The target is Ferritin and Dps, from Rhodospirillum rubrum.

Target sequence: MQFSSNTATPLLPNKSIESLGEHLSWAIELHAQVTQALWASRDPAQIVLHRVLIEVATEIETSAHLMASRITALGGDPRDPLQVEADRLFLLFQGFGPSDIRQQLLAVAASLAAFGHSLREAIRQAVSIDDAPTAHLFIELSRAIDRRFWALDSHISPHERRREDLSFDQDQDEGFDPQKPGESQSR

Starting minibinder sequence: DDEFIDRFVAYLLEYLRRNGTPEAVEYFNRMLKILGLKYRFRANDDTISLEALDGDGNVIDYIRFRRER

Co-folded model of the target and the binder:
Amino acid sequence: MQFSSNTATPLLPNKSIESLGEHLSWAIELHAQVTQALWASRDPAQIVLHRVLIEVATEIETSAHLMASRITALGGDPRDPLQVEADRLFLLFQGFGPSDIRQQLLAVAASLAAFGHSLREAIRQAVSIDDAPTAHLFIELSRAIDRRFWALDSHISPHERRREDLSFDQDQDEGFDPQKPGESQSR
Amino acid sequence: DDEFIDRFVAYLLEYLRRNGTPEAVEYFNRMLKILGLKYRFRANDDTISLEALDGDGNVIDYIRFRRER
């Protein structure tokens, strides 16, 4: 059922509220994951990394508050969790078994990247339904999450390689570009 | 953003090179599928392969990396 074509009002707010609710729920779970990594990173030798994780957690918390506020502005209730697709919660990678701090950081980075990717898709959805304020919010969140991801990335992936980058052998590059064909590694 | 996706896949690969169990490989392949990314990991005893897929799921290219041991 279509109302007047010149209104951006609520006959379709369910899609924006659903997208915001899904990302809000995801942000809450991602915040819990980062908090667990903070507890695991309490080694004083990791002070700079610890600060980066605090900034990530703070950004996620801010993002959640902003999404909750937008849900309210659309006439929704941010306390009413929308059914989050099980597949989206699956994207919150937690790791397998006992892990050192590097493994936990890789898991946080992967989860943060998946969240950022989903925010970019959410921009397109909000634009497609002519919800400019929601699209603007997702743009701002995407930028903030990107900043935190790249800050974290700079501490996980140092430019200087160590001898352990070679594993058993001294071959095979890390230069694979997922958008470009690669080749077999040597023996 | 292609650069963002490249780093995401690189993080998954680094994890698998250190802990490339069948469970982790299956998990990451499901993540890639859910995200609509046309890549797939495979693991054998000594290597982790990242395969690029076409729209029908056929491998169109790949690259192999040694496991970290």

All structures and binding outcomes described here come from computation, and none has been measured.

## Variant 1: positions 14, 34 and 69

Three replacements enter the binder: E to D at position 14 in helix 1, I to N at position 34 in helix 2, and R to M at the terminal position 69. The starting design is the template, meaning the best design so far, and it cannot be placed reliably on the target, so the old contacts are unknown. Adding these replacements should make binding weaker. The variant's placement is also uncertain, and it is set aside.

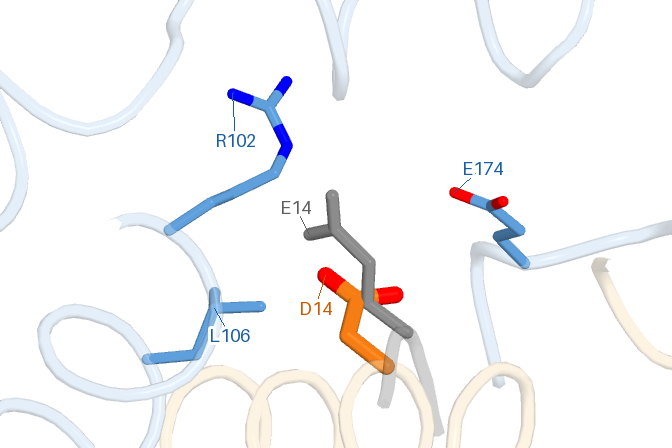
E to D at position 14 with target R102, L106 and E174, showing the old side chain in gray, the new one in orange and the target's residues in blue. Each close-up shows one of several predicted models, with close polar atoms joined by dashes; the text counts only contacts that most of the models share.

## Variant 2: positions 14, 30 and 39

The binder takes E to H at position 14, R to E at position 30 in helix 2, and Y to P at position 39 in strand 1. The set seems unfavorable to predicted binding. No dependable contacts emerge. Proline lacks the backbone NH used in strand pairing and may disturb the fold, but its effect is not isolated.

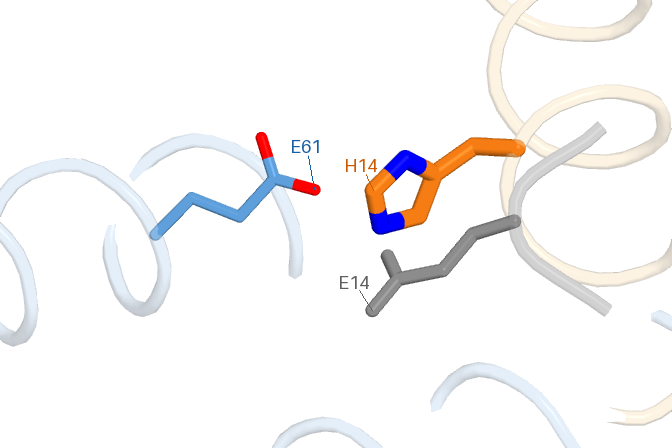
E to H at position 14 with target E61, the old binder laid onto the new pose.

## Variant 3: positions 28 and 65

The replacements are F to M at position 28 in helix 2 and F to Y at position 65 in strand 3. Introducing them lowers the binder's predicted affinity. One removes a ring and the other adds a hydroxyl, but the pose is too uncertain to show which matters.

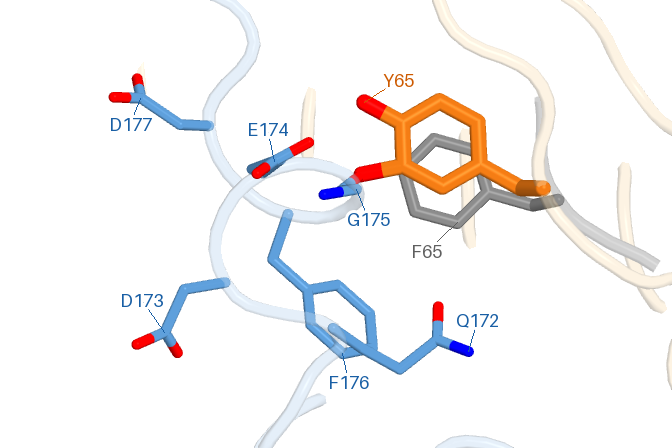
F to Y at position 65 with target residues Q172 through D177.

## Variant 4: position 4

F to T at position 4 puts a small polar side chain early in helix 1. This should make binding weaker. There is still no trustworthy pose, though threonine offers less nonpolar surface and is a poor helix former.

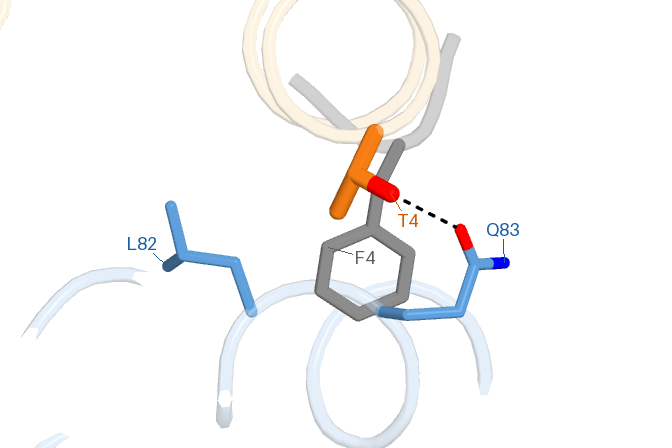
F to T at position 4 with target L82 and Q83, the old binder laid onto the new pose.

## Variant 5: position 15

Y to V at position 15 exchanges a ring in helix 1 for a short branched side chain. In the model, this appears unfavorable to binding. Valine may be too small here, although no reliable contacts support that inference.

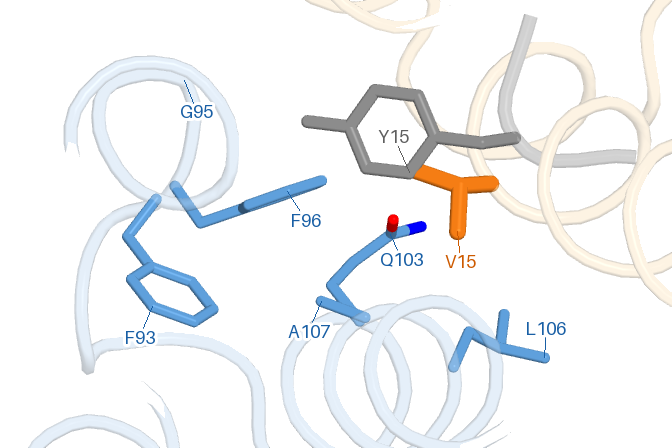
Y to V at position 15 with target F96, Q103, L106 and A107.

## Variant 6: position 14

E to S at position 14 removes a negative charge from helix 1. Introducing it lowers the computed affinity. All three variants lacking this glutamate have fared worse, which suggests that its reach or helix preference is useful, but only this one isolates the position. The starting design remains the template.

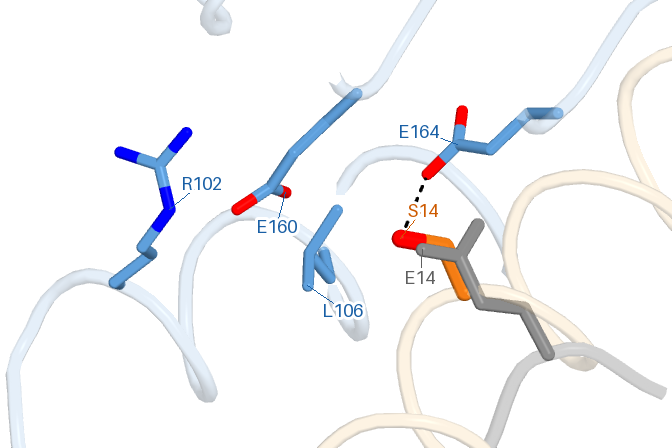
E to S at position 14 with target R102, L106, E160 and E164.

## Variant 7: positions 4, 5 and 10

Helix 1 receives F to M at position 4, I to V at position 5 and A to D at position 10, none of which has known contacts. Adding them should make binding tighter, and the variant becomes the template.

Binder M4 now lies against target A113, D146, F149 and W150, while V5 grazes target H117 and D10 grazes target R162. A flexible methionine plausibly suits this largely aromatic patch, though the gain belongs to the three replacements together.

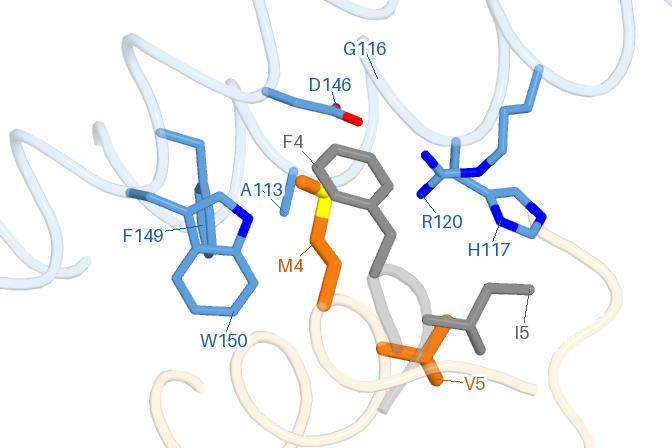
F to M at position 4 and I to V at position 5 with target A113, H117, D146, F149 and W150.

## Variant 8: positions 9 and 18

The replacements, both in helix 1, are V to L at position 9 and R to E at position 18. V9 has no lasting contact, while R18 forms a salt bridge with target D100 and rests against target Q103. The pair seems strongly favorable to predicted binding and is carried forward.

In a shifted pose, binder E18 pairs with target R102, L9 meets target R161, and D10 forms a salt bridge with that same arginine. Binder R7 leaves the like charge of target R162 and settles against target D153. Better charge matching may explain the large gain, as may leucine's stronger helix preference.

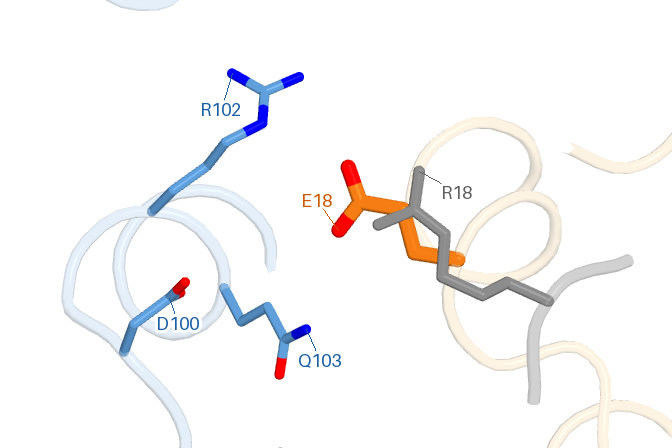
R to E at position 18 with target D100, R102 and Q103.

## Variant 9: position 8

F to M at position 8 alters a helix 1 residue that covers target A110, A113 and A114. Introducing it raises the predicted affinity, giving a new template.

M8 covers the same alanines, but the binder moves. Its V5 gains contact with target H117, L12 meets target A110, and E18 hydrogen bonds to target Q103. Contacts between binder R7 and target D153, and between binder D10 and target R161, are lost. Alanines make a shallow surface, and a pliable chain probably lets the helix seat there better than a rigid ring does.

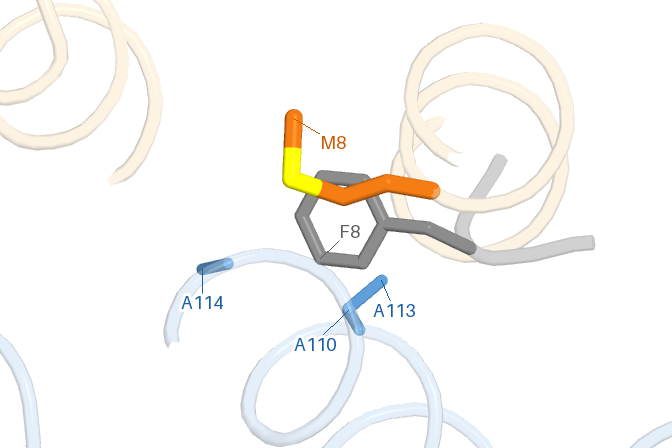
F to M at position 8 with target A110, A113 and A114.

## Variant 10: position 63

I to V at position 63 shortens a strand 3 residue that touches target F176. This should leave binding about the same, so the template stays. V63 retains that contact and adds target Q172, while binder N19 loses a hydrogen bond to target Q103. Either branched side chain apparently serves against this target loop.

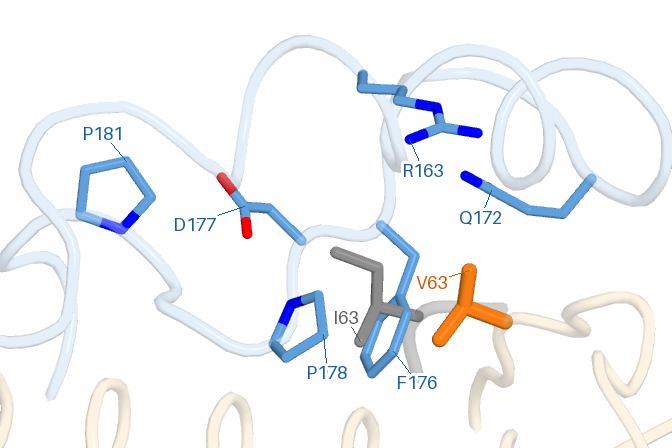
I to V at position 63 with target Q172, F176 and D177.

## Variant 11: positions 15 and 24

The binder takes Y to I at position 15 and A to N at position 24 in helix 2. Y15 leans on target Q103, and A24 has no stable partner. The pair appears favorable to binding in the model and joins the template.

Binder I15 reaches target F96, Q103, L106 and A107, while N24 only brushes F96. Binder Y11 loses contact with target A110 as the pose adjusts. Isoleucine may fill this mostly nonpolar patch better than tyrosine, and it is longer than the valine tried earlier. That test used a different template, however, and N24 may also contribute.

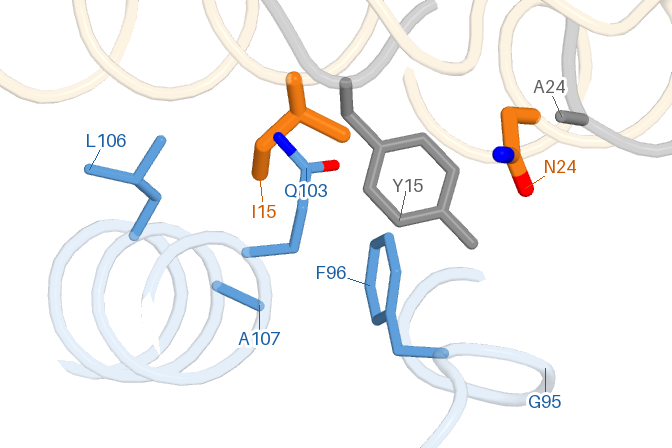
Y to I at position 15 and A to N at position 24 with target F96, Q103, L106 and A107.

## Variant 12: position 34

I to M at position 34 changes a helix 2 residue lying against target R88. Introducing it keeps the predicted affinity about level, and it is not retained. M34 also reaches target L89, and binder D61 and Y62 gain contacts with target F176 and E174 respectively, but binder I15 leaves target Q103. Additional loop contacts need not improve the prediction.

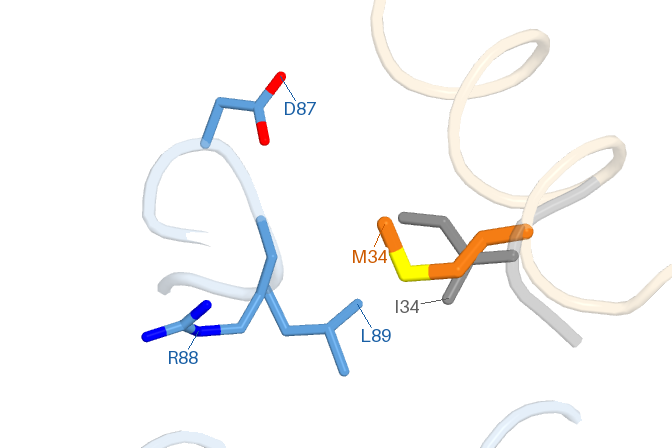
I to M at position 34 with target D87, R88 and L89.

## Variant 13: positions 11, 28 and 69

The replacements are Y to M at position 11 in helix 1, F to W at position 28, and R to E at position 69. Y11 contacts target L106, A109, F149 and I156 and hydrogen bonds to target D153. F28 touches target F96, and R69 has no steady partner. Adding the three should make binding tighter, and all are carried forward.

Binder M11 gives up the hydrogen bond and target I156 but lies against target L106, A109, A110, F149 and D153. Binder W28 covers target A107 and A110, M31 gains target A114, and E69 stays free. Binder I15 and N19 lose their links to target Q103, and L35 loses a backbone hydrogen bond to target H117. Fuller coverage of the target's alanines plausibly outweighs these losses, though no single replacement can be credited.

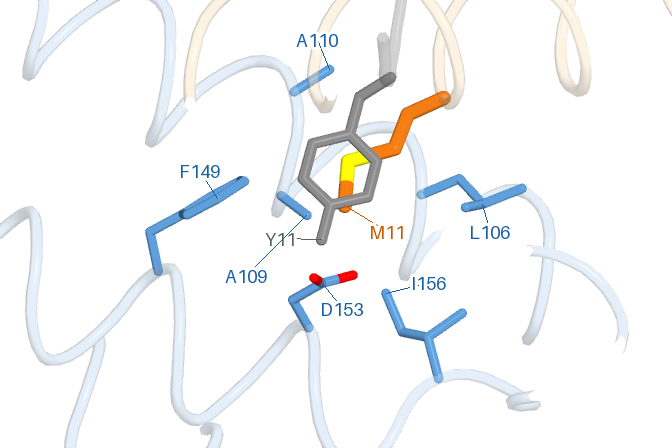
Y to M at position 11 with target L106, A109, A110, F149, D153 and I156.

## Variant 14: positions 37 and 46

Two binder loops change, with L to P at position 37 and D to F at position 46. L37 rests on target H117, while D46 makes no persistent contact. The pair seems unfavorable to predicted binding and is dropped.

Neither new residue holds on to the target. Binder L35 also leaves target W26 and S118, although I34 picks up W26. Proline may reshape the end of helix 2 and loosen this nonpolar edge, but a cost from F46 cannot be excluded.

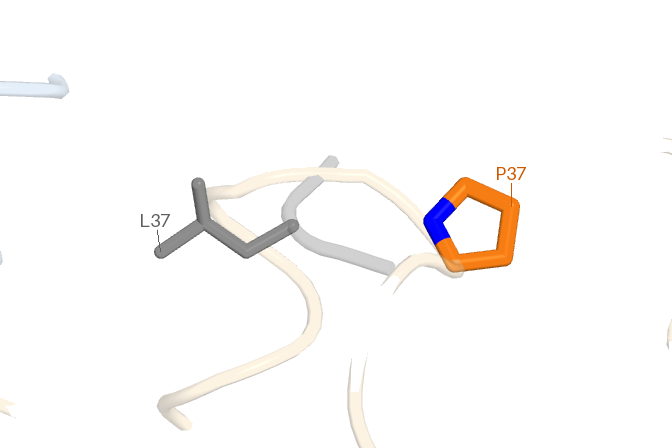
L to P at position 37, the old binder laid onto the new pose, with no target residue near enough to draw.

## Variant 15: position 44

N to G at position 44 removes a loop side chain with no regular target partner. Introducing it leaves the computed affinity essentially unchanged, and the template stands. G44 likewise stays out of the interface, which probably explains the result. A new hydrogen bond from binder Y62 to target D177 brings no clear benefit.

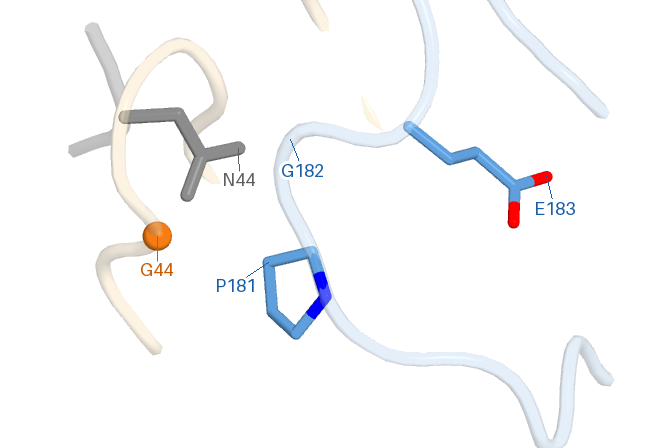
N to G at position 44 with target P181, G182 and E183.

## Variant 16: positions 18 and 42

The binder takes E to M at position 18 and R to I at position 42 in strand 1. In this template, E18 hydrogen bonds to target Q103 but sits near the like charge of target D100, and R42 has no firm contact. Adding the pair should make little difference to binding, and it is not kept.

M18 rests against target Q103, I42 remains free, and binder R66 meets target D171. Relief of repulsion may offset the lost hydrogen bond. The large gain in variant 8 therefore need not reflect a requirement for negative charge at position 18.

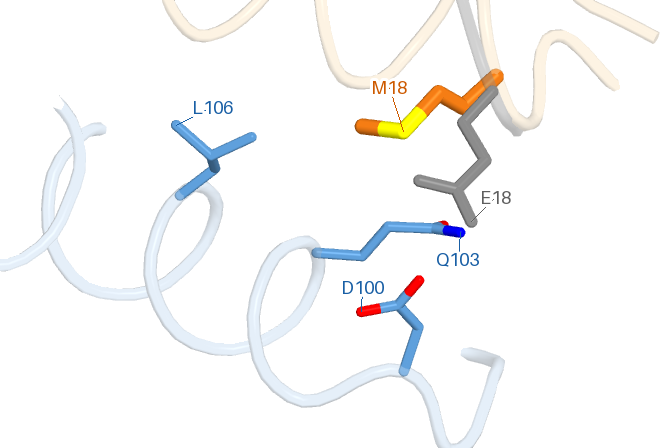
E to M at position 18 with target D100, Q103 and L106.

## Variant 17: position 60

I to V at position 60 trims a strand 3 residue that does not consistently touch the target. The model finds it inconsequential for binding, so the template is unchanged. V60 also lacks a partner, as suits a tolerant position, and a new hydrogen bond between binder R7 and target S157 adds nothing evident.

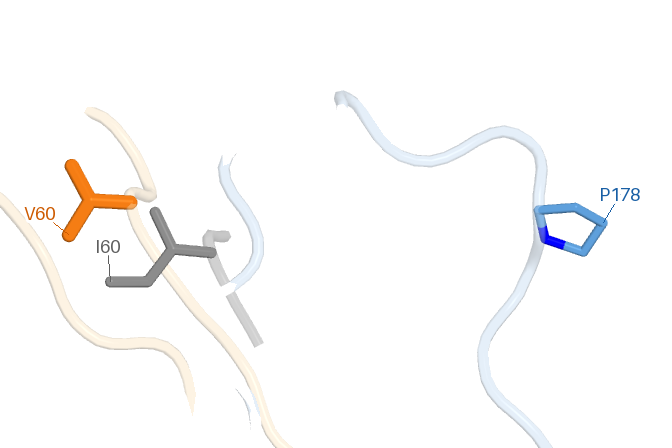
I to V at position 60 with target P178.

## Variant 18: positions 4 and 11

M to F at position 4 and M to Y at position 11 restore two starting residues. M4 contacts target A113, D146, F149 and W150, and M11 contacts target L106, A109, A110, F149 and D153. Introducing the pair lowers the predicted affinity, and the methionines stay.

Binder F4 trades target A113 for R120. Binder Y11 regains target I156 and the hydrogen bond to D153 but loses A110, while binder E68 approaches the like charge of target D165. Each ring gives up an alanine, suggesting that methionine follows this surface better, although the two effects are not separated.

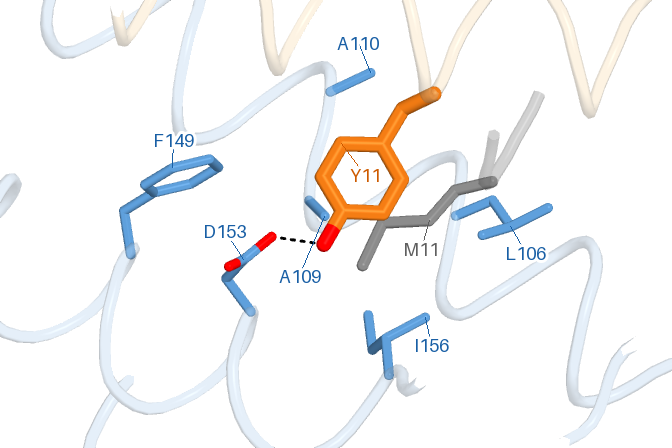
M to Y at position 11 with target L106, A109, A110, F149, D153 and I156.

## What the target wants

The best design is variant 13, with a confidently modelled interface and predicted binding far better than that of the start.

Final sequence: DDEMVDRMLDMLLEILRENGTPENVEYWNRMLKILGLKYRFRANDDTISLEALDGDGNVIDYIRFRREE

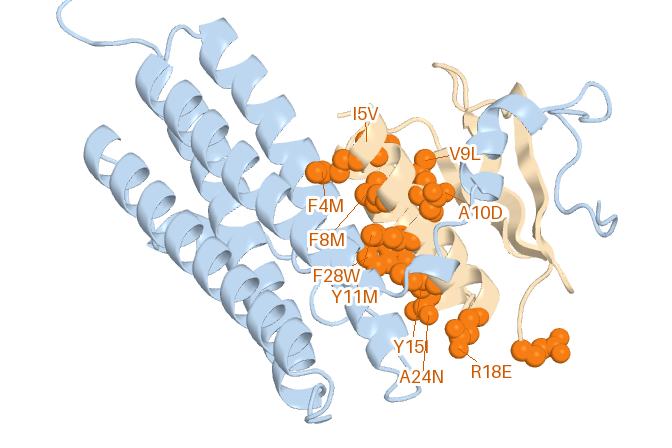
The final complex, with the target in pale blue, the binder in pale orange and side chains that differ from the start as orange spheres.

The predictions favor a flexible, nonpolar face on binder helix 1. M4, M8, M11, L12 and I15 cover the target's alanine-rich helix from L106 to A114, with M4 and M11 also reaching target F149. The evidence for methionine is most direct at position 8, while positions 4 and 11 are supported jointly.

Helix 2 and the following loop widen this surface with bulky hydrophobic residues. Binder W28 covers target A107 and A110, Y27 meets target F90, F93 and Q94, and M31, L35 and L37 together contact target W26, A114, H117 and S118. Around this core, the models favor complementary charges, pairing binder R7 with target D153 and binder E14 with target R102. The binder's strands meet target F168, Q172 and F176, but the replacements tried at positions 60 and 63 make little difference, as do methionine at 18 or 34 and glycine at 44.

The predictions argue against the original aromatic rings at positions 4, 8 and 11. More tentatively, they disfavor small side chains at 4 and 15, the loss of glutamate at 14, and proline at 37 or 39. Close nonpolar coverage of the target's alanines appears to matter more than extra hydrogen bonds at the margins.